# Side-chain replacements in a nanobody directed at a SPOR domain

The target is a SPOR domain-containing protein from Bacteroidota, possibly a single domain of it. The site considered here combines helical surface with neighbouring strand and loop residues.

Target sequence: MEIYASYSSDSEYYTIQVGFGTYQRAENLKSQVDVDFPGWNSKIVFDSPTYRVHVGKFKTKLEAERRFIEVRQKYPASLLLRPEKSLR

Starting nanobody: EVQLQASGGGLVQAGGSLRLSCAASGSISKYLYLAWYRQSPGKERELVAKSLSGTITYADSVKGRFTISNDAAKNTVDLQMNSLKPEDTAVYYCNADNLRAAGPSDSEGEVWGQGTQVTVSS

The predicted pose of the binder on its target:
């Protein structure tokens, strides 16, 4: 028998914040985002005191920037977010 | 900045009908989300009907009795309420949201109308 070493790592990815608000507003926004970008990942993230809606999961900066251009056409106030490490 | 004005409330006997109207001070076409909510005494505000980019959803308690619609020419979102029951008694609020604004507090974001009272007597 082998001892199986389970490795759990953070998956780093770029994503796009399309808006925020109360949970209700975030649910409505997520529904609209799913219509606007079918097949993209979207989720609601709590970032006290608001709920944020993110769309897309991109491993590379180049792909993220390309997709961000598409998102900005419908959501001009959207923000491109880097992987979870903060940069200054 | 858009303002919403709800009207059409009143007292009606059970089984009766009312039509609520929510007039917008500016173009309603930019609002992807249009909704009616209600709040009964002692309860949380609840969704009654919504239109999200033309897809309409109703609370189970009002399906088949209420119809949400909009009138682009009059810049209104309406709620036709038929077969009213005493449990429909509430203050009704209209709500619009651009959704593509960053947040609800922006002047281009979410806006609420003042409530209009609906009272259904048995």
């Amino acid at each position: 028998m082998e001892i199986y070493a389970s490795y759990s790592s953070d998956s780093e990815y770029y994503t796009i914040q399309v808006g925020f608000g109360t949970y209700q507003r975030a649910e409505n926004l997520k529904s609209q985002v799913d219509v606007d970008f079918p097949g993209w990942n979207s989720k609601i993230v709590f970032d006290s005191p608001t709920y944020r809606v993110h769309v897309g999961k991109f491993k590379t900066k180049l792909e993220a920037e390309r997709r961000f251009i598409e998102v900005r056409q419908k959501y001009p106030a959207s923000l491109l977010l880097r992987p979870e490490k903060s940069l200054r | 900045e858009v303002q919403l004005q709800a009207s059409g409330g009143g007292l009606v006997q059970a089984g009766g009908s009312l039509r609520l109207s929510c007039a917008a001070s500016g173009s309603i076409s930019k609002y992807l989300y249009l909704a009616w909510y209600r709040q009964s005494p002692g309860k949380e505000r609840e969704l009654v009907a919504k239109s999200l980019s033309g897809t309409i959803t109703y609370a189970d308690s009002v399906k088949g009795r209420f119809t949400i619609s909009n009138d682009a020419a009059k810049n209104t979102v309406d709620l036709q309420m038929n077969s009213l029951k005493p449990e429909d008694t509430a203050v009704y609020y209209c709500n619009a949201d651009n959704l593509r604004a960053a947040g609800p507090s922006d002047s281009e974001g979410e806006v609420w109308g003042q409530g209009t009272q609906v009272t259904v007597s048995s």

On the target, the site runs along a helix from Gln24 to Asp36, flanked by the strand Val18 to Gly21 and the segment Lys74 to Ala77. Numbering is sequential along each chain and follows no antibody scheme. All structures and outcomes here are computed predictions, and none has been measured. Each candidate is compared with the parent, the best design so far, and replacements always refer to the nanobody.

## 1. D97G, L99I and G103Y

In CDR3, Asp97 forms a salt bridge with target Arg25, Leu99 rests against target Asn28 and Leu29, and Gly103 grazes target Phe20 and Arg25. The candidate ranks far worse and has no reliable placement. Losing the salt bridge may contribute, but the replacements cannot be separated.

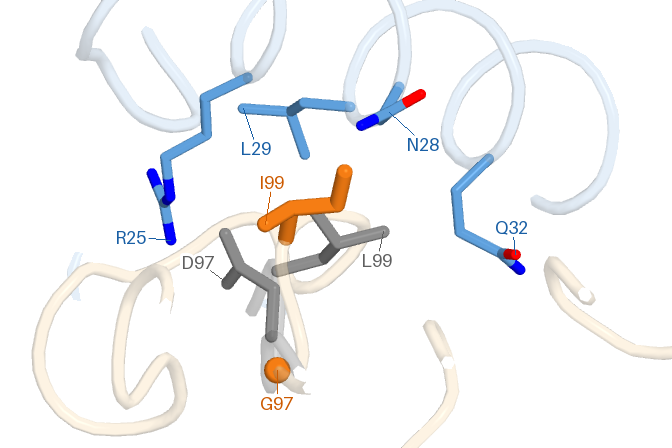
L99I and D97G overlaid on the parent's pose near target Arg25, Asn28 and Leu29, with old side chains gray, new ones orange and target residues blue. Only one of the repeated predictions is pictured each time, with dashes for its possible hydrogen bonds; the text follows the consensus of the predictions, so the two can differ.

## 2. Y33I

Tyr33, in CDR1, lies against target Asn28. With isoleucine, predicted affinity is essentially unchanged. Ile33 makes the same contact, so the aromatic ring and hydroxyl appear dispensable.

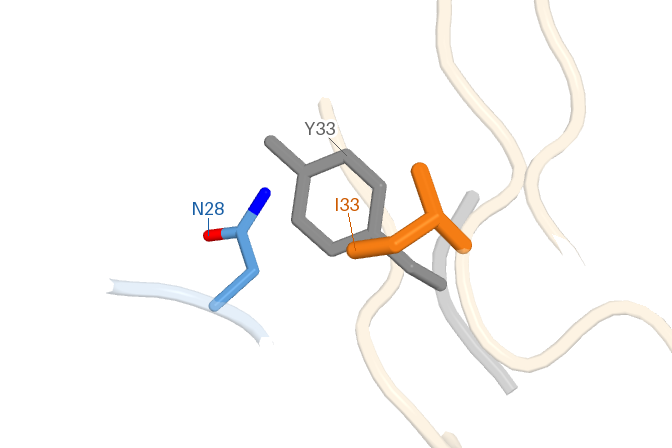
Y33I beside target Asn28.

## 3. D97S

Serine replaces the aspartate that pairs with target Arg25. Predicted affinity falls, and the binding mode becomes uncertain. Short and neutral, serine cannot form a salt bridge, which suggests that this charge pair helps locate CDR3.

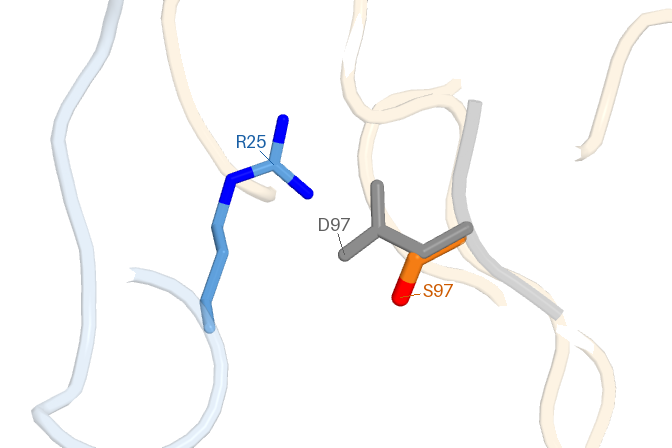
D97S beside target Arg25.

## 4. L32N, R100E and E110Q

Leu32 in CDR1 touches target Gln32, while Glu110 has no lasting contact. Arg100 in CDR3 forms a salt bridge with target Asp36 and lies along target Tyr75 and the like-charged Lys74. The result is a large predicted loss, without a dependable pose. Glu100 could repel target Asp36, although its effect is not isolated.

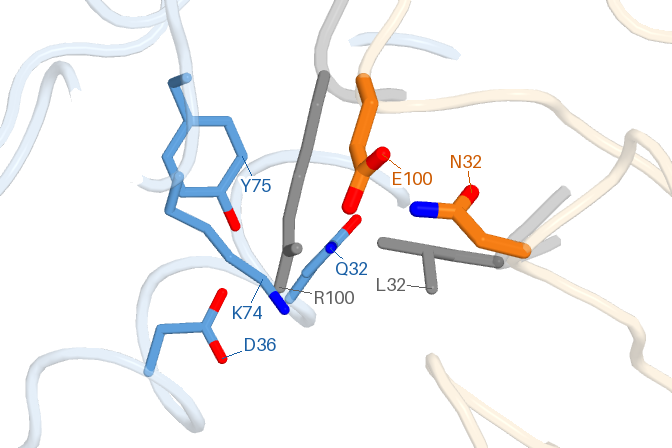
R100E and L32N with target Gln32, Asp36, Lys74 and Tyr75.

## 5. Y33W, L52Q and S53R

Tyr33 meets target Asn28. In CDR2, Leu52 brushes target Asn28, Ser31 and Gln32, and Ser53 hydrogen-bonds to that glutamine. This combination ranks far worse, and its position on the target is unresolved. Tryptophan and arginine together may crowd the helix.

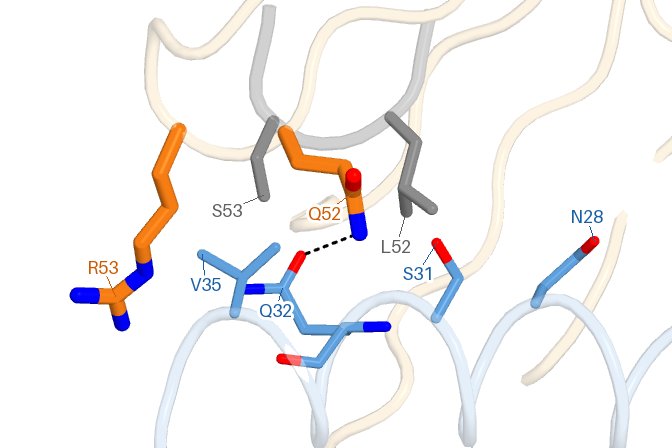
L52Q and S53R with target Asn28, Ser31 and Gln32.

## 6. R100M

Methionine replaces the arginine that bridges to target Asp36 and lies against target Lys74 and Tyr75. The change is expected to hurt. Met100 keeps the latter contacts and removes the charge repulsion with the lysine, but loses the salt bridge. A polar interaction with target Asp36 seems to be worth more than that relief.

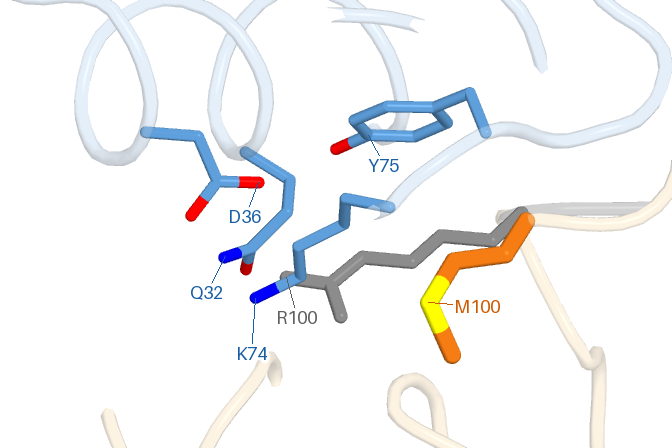
R100M with target Asp36, Lys74 and Tyr75.

## 7. R100T, A101Y and A102K

Arg100 pairs with target Asp36, the backbones of Ala101 and Ala102 hydrogen-bond to target Arg25, and Ala102 also bonds to the main chain of target Phe20. Predicted affinity falls sharply, and no trustworthy arrangement emerges. Larger side chains may obstruct this close backbone approach, though the salt bridge disappears too.

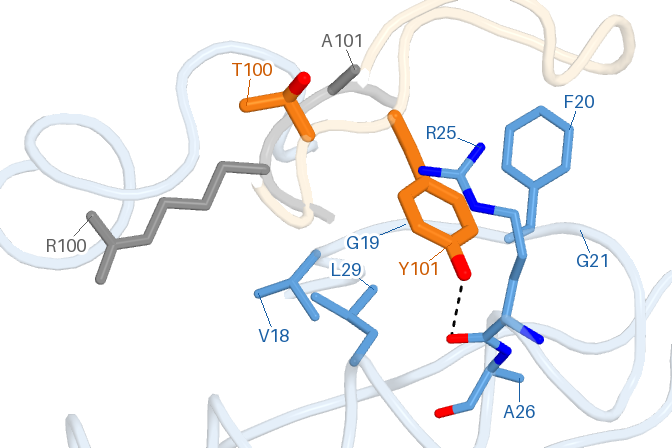
A101Y and R100T with target Phe20, Arg25 and Leu29.

## 8. L32T, A102N and P104R

Leu32 touches target Gln32, Ala102 bonds through its backbone to target Phe20 and Arg25, and Pro104 covers target Phe20, Gly21 and Arg25. The candidate ranks far worse and cannot be placed with confidence. One possible cause is the exchange of a rigid proline for a flexible, positive side chain near target Arg25.

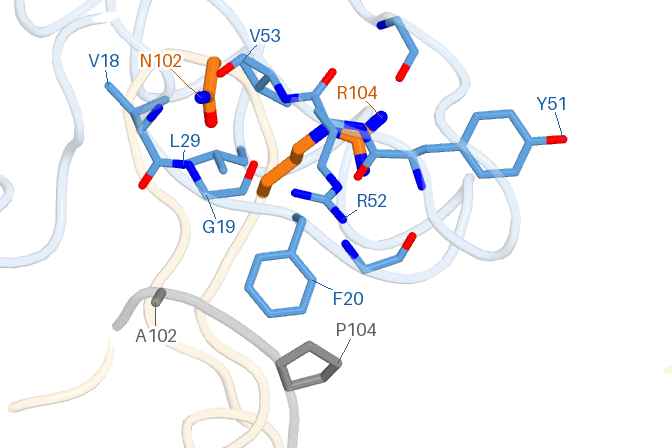
P104R and A102N overlaid on the parent's pose near target Val18 to Gly21.

## 9. S53E, D97G and L99S

These positions provide a hydrogen bond to target Gln32, the salt bridge to target Arg25, and packing against target Asn28 and Leu29, respectively. A large predicted loss follows, with the pose in doubt. Removing Asp97 was already unfavorable alone, and the other replacements may add to the cost.

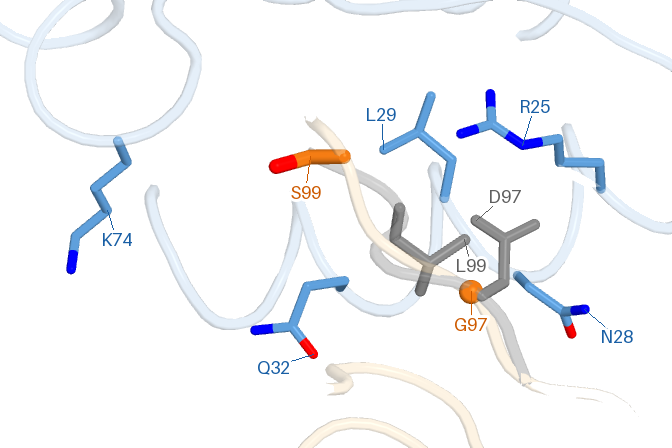
L99S and D97G overlaid on the parent's pose near target Arg25, Asn28 and Leu29.

## 10. Y33L

Leucine takes the place of the tyrosine against target Asn28. Predicted affinity rises, and this candidate becomes the parent. Leu33 touches the same residue, so the contacts do not explain the gain, but a compact aliphatic side chain may fit more comfortably.

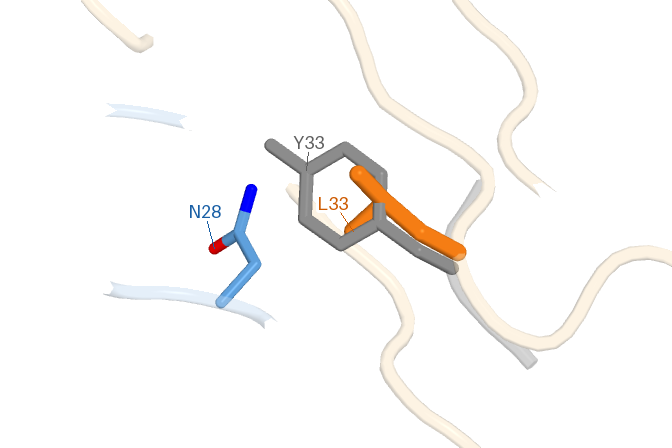
Y33L beside target Asn28.

## 11. L33F

Phenylalanine replaces the new leucine facing target Asn28. It ranks worse, although the contact persists. Since tyrosine also trails leucine, a rigid ring probably suits this space less well.

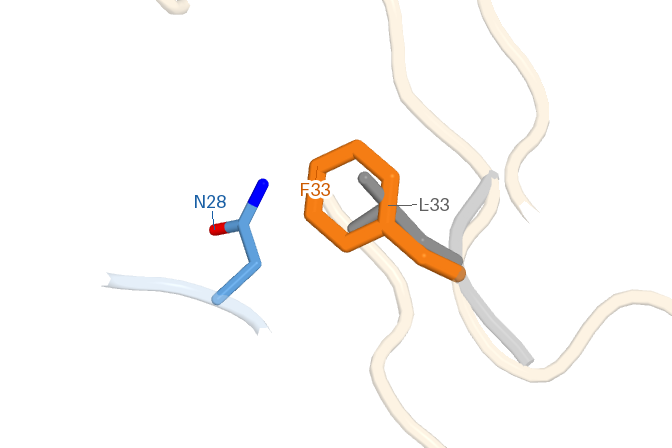
L33F beside target Asn28.

## 12. S53G, D97E and A102T

Ser53 bonds to target Gln32, Asp97 pairs with target Arg25, and the Ala102 backbone engages target Phe20 and Arg25. Predicted affinity falls steeply, leaving no credible pose. Keeping a negative charge at 97 is therefore insufficient in this combination, but glutamate itself cannot be singled out.

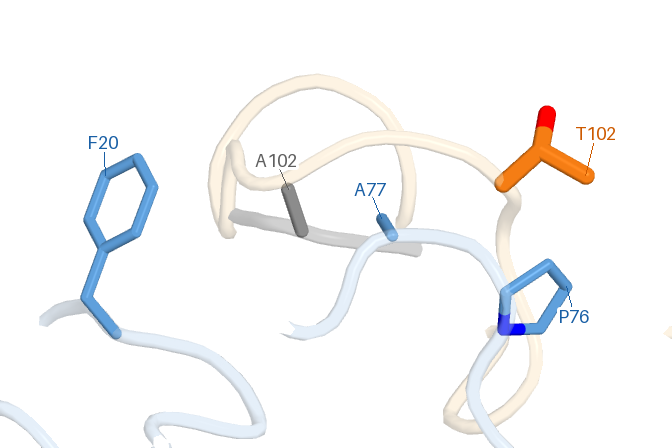
A102T overlaid on the parent's pose near target Phe20, Pro76 and Ala77.

## 13. L33A

The leucine against target Asn28 is shortened to alanine. This is a predicted loss. Ala33 scarcely reaches the asparagine, suggesting that the position needs more than a methyl group.

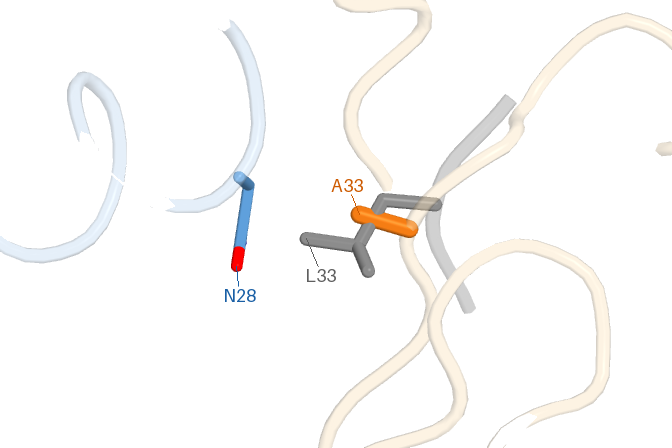
L33A beside target Asn28.

## 14. L32Q, R100Y and G103S

Leu32 touches target Gln32, Arg100 engages target Asp36, Lys74 and Tyr75, and Gly103 only skims target Phe20 and Arg25. The candidate ranks better and becomes the parent.

Tyr100 hydrogen-bonds to target Gln32 and Asp36 while lying against target Gln32, Lys74 and Tyr75. Unlike methionine, it offers the aspartate a polar partner, and unlike arginine, it brings no positive charge near the lysine. Ser103 now rests on target Phe20, and the binder's Gln32 retains contact with target Gln32. The tyrosine is a plausible contributor, but the gain belongs to the set.

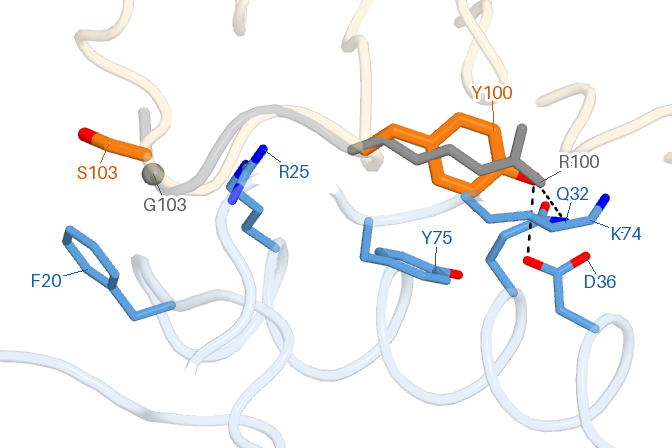
R100Y and G103S with target Phe20, Gln32, Asp36, Lys74 and Tyr75.

## 15. K50Q, L99A and A102Q

In this parent, Lys50 of CDR2 hydrogen-bonds to target Asn28, Leu99 contacts target Arg25, Asn28 and Leu29, and Ala102 pairs its backbone with target Phe20. The replacements are expected to hurt greatly, and the complex is poorly defined. Lost packing at 99 and crowding at 102 are both possible causes.

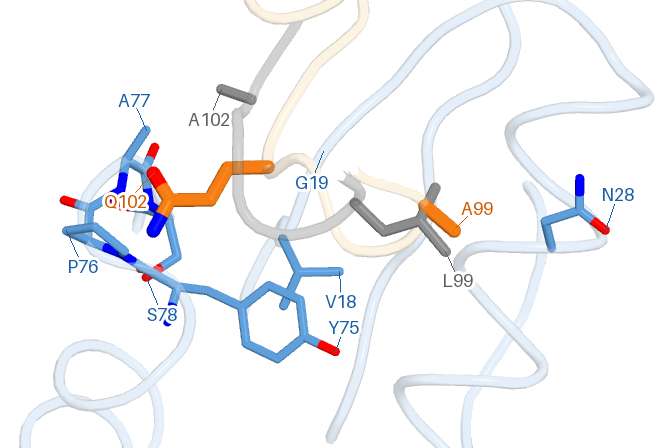
A102Q and L99A overlaid on the parent's pose near target Val18, Gly19, Asn28 and Tyr75.

## 16. L33I

Leu33, still against target Asn28, is exchanged for its isomer. The ranking is about level, so the parent stays. Ile33 keeps the contact, while Leu52 loses its packing with target Asn28 and Pro104 with target Phe20. Isoleucine matched tyrosine earlier and matches leucine here, so any preference between the isomers may depend on their surroundings.

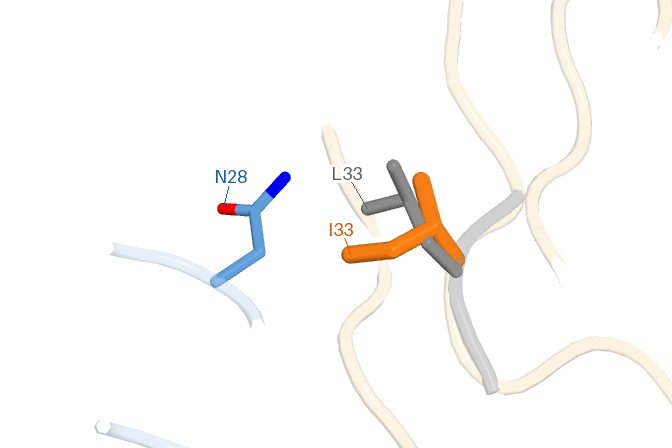
L33I beside target Asn28.

## 17. A101V

Ala101 hydrogen-bonds to target Arg25 through its backbone. Valine gives a predicted gain and is carried forward. That bond remains, and Ala102 recovers the backbone bond to target Arg25 seen in the starting design. As valine adds no contact of its own, its branched side chain may act by steadying the loop.

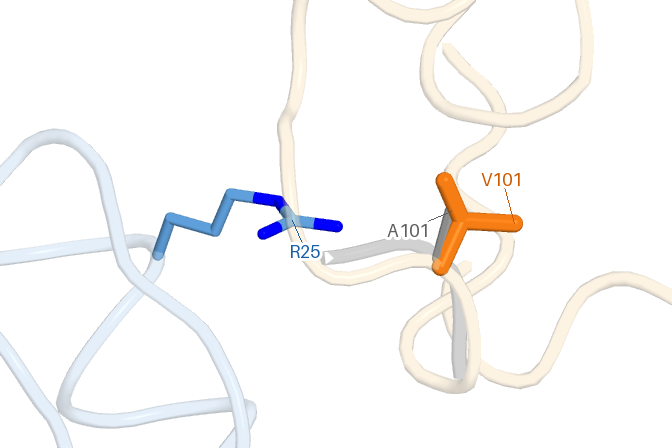
A101V beside target Arg25.

## 18. A102T

Threonine replaces the alanine whose backbone bonds to target Phe20 and Arg25. The candidate ranks far worse. Thr102 loses those bonds and only brushes target Val18, Gly19, Arg25 and Ala77. Ser103 also releases target Phe20, and Pro104 releases target Gly21 and Arg25. The extra bulk probably keeps the loop from seating against the strand, consistent with the predicted losses of the earlier combinations that enlarge this residue.

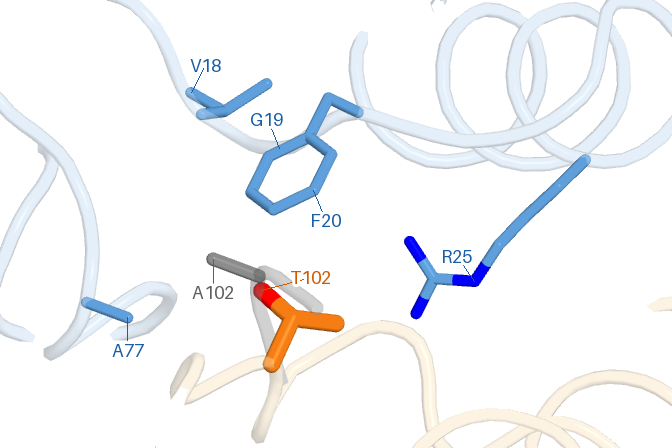
A102T with target Val18, Gly19, Phe20, Arg25 and Ala77.

## 19. N98E, V101W and P104F

Asn98 and Val101 make backbone hydrogen bonds to target Arg25, and Pro104 covers target Phe20, Gly21 and Arg25. Predicted affinity falls markedly. Glu98 only grazes target Arg25, while Asp97 and Leu99 lose their packing against it. Trp101 instead meets target Pro76, Phe104 meets target Ala77, Ser103 bonds to the backbone of target Val18 and Gly19, and Leu52 shifts from target Asn28 to Gln32. These new contacts apparently fail to compensate for the loosened hold on the arginine.

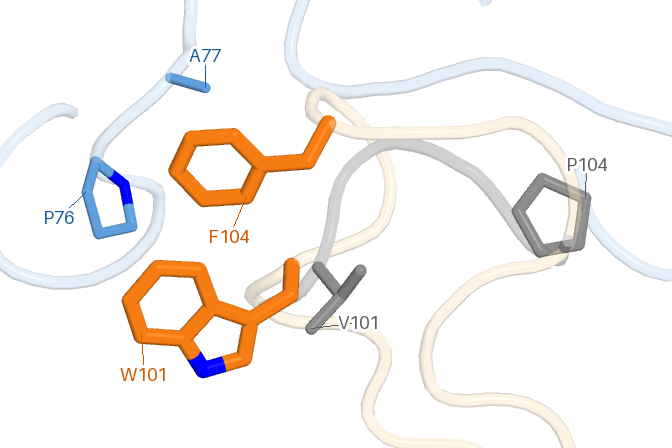
P104F and V101W near target Pro76 and Ala77, with the parent overlaid on the new pose.

## The final design and the target's preferences

The best design is candidate 17, which carries L32Q, Y33L, R100Y, A101V and G103S. It ranks far better than the starting nanobody, and its interface is predicted with confidence.

Final nanobody: EVQLQASGGGLVQAGGSLRLSCAASGSISKYQLLAWYRQSPGKERELVAKSLSGTITYADSVKGRFTISNDAAKNTVDLQMNSLKPEDTAVYYCNADNLYVASPSDSEGEVWGQGTQVTVSS

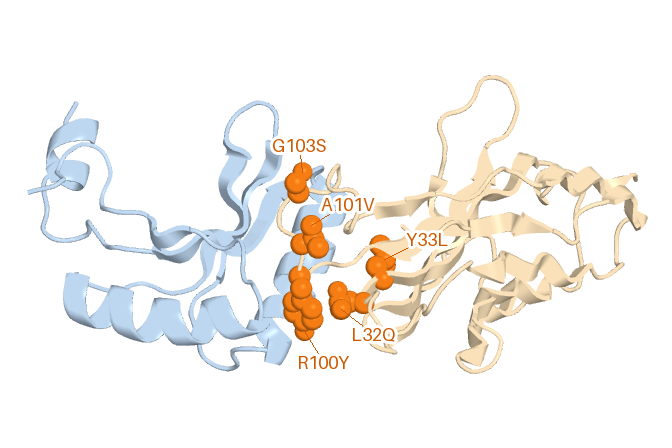
The final complex, with the target pale blue, the binder pale orange and side chains that differ from the start as orange spheres.

The predictions favor a CDR3 organized around target Arg25, with Asp97 supplying a salt bridge, Leu99 packing against the helix, and the backbones of Asn98, Val101 and Ala102 forming hydrogen bonds. Valine is preferred to alanine at 101, whereas a small alanine at 102 appears to let the main chain pair with target Phe20. Ser103 and Pro104 cover the adjacent strand. Position 100 seems to need a side chain that both lies along target Lys74 and Tyr75 and offers a polar partner to target Asp36, as tyrosine does.

Target Asn28 is best faced by a medium-sized aliphatic residue at 33. Lys50, Leu52 and Ser53 complete the contacts with target Asn28 and Gln32, although none is tested alone. The predictions argue against removing the charge at 97, enlarging 102, placing a purely nonpolar side chain at 100, and using alanine or an aromatic ring at 33.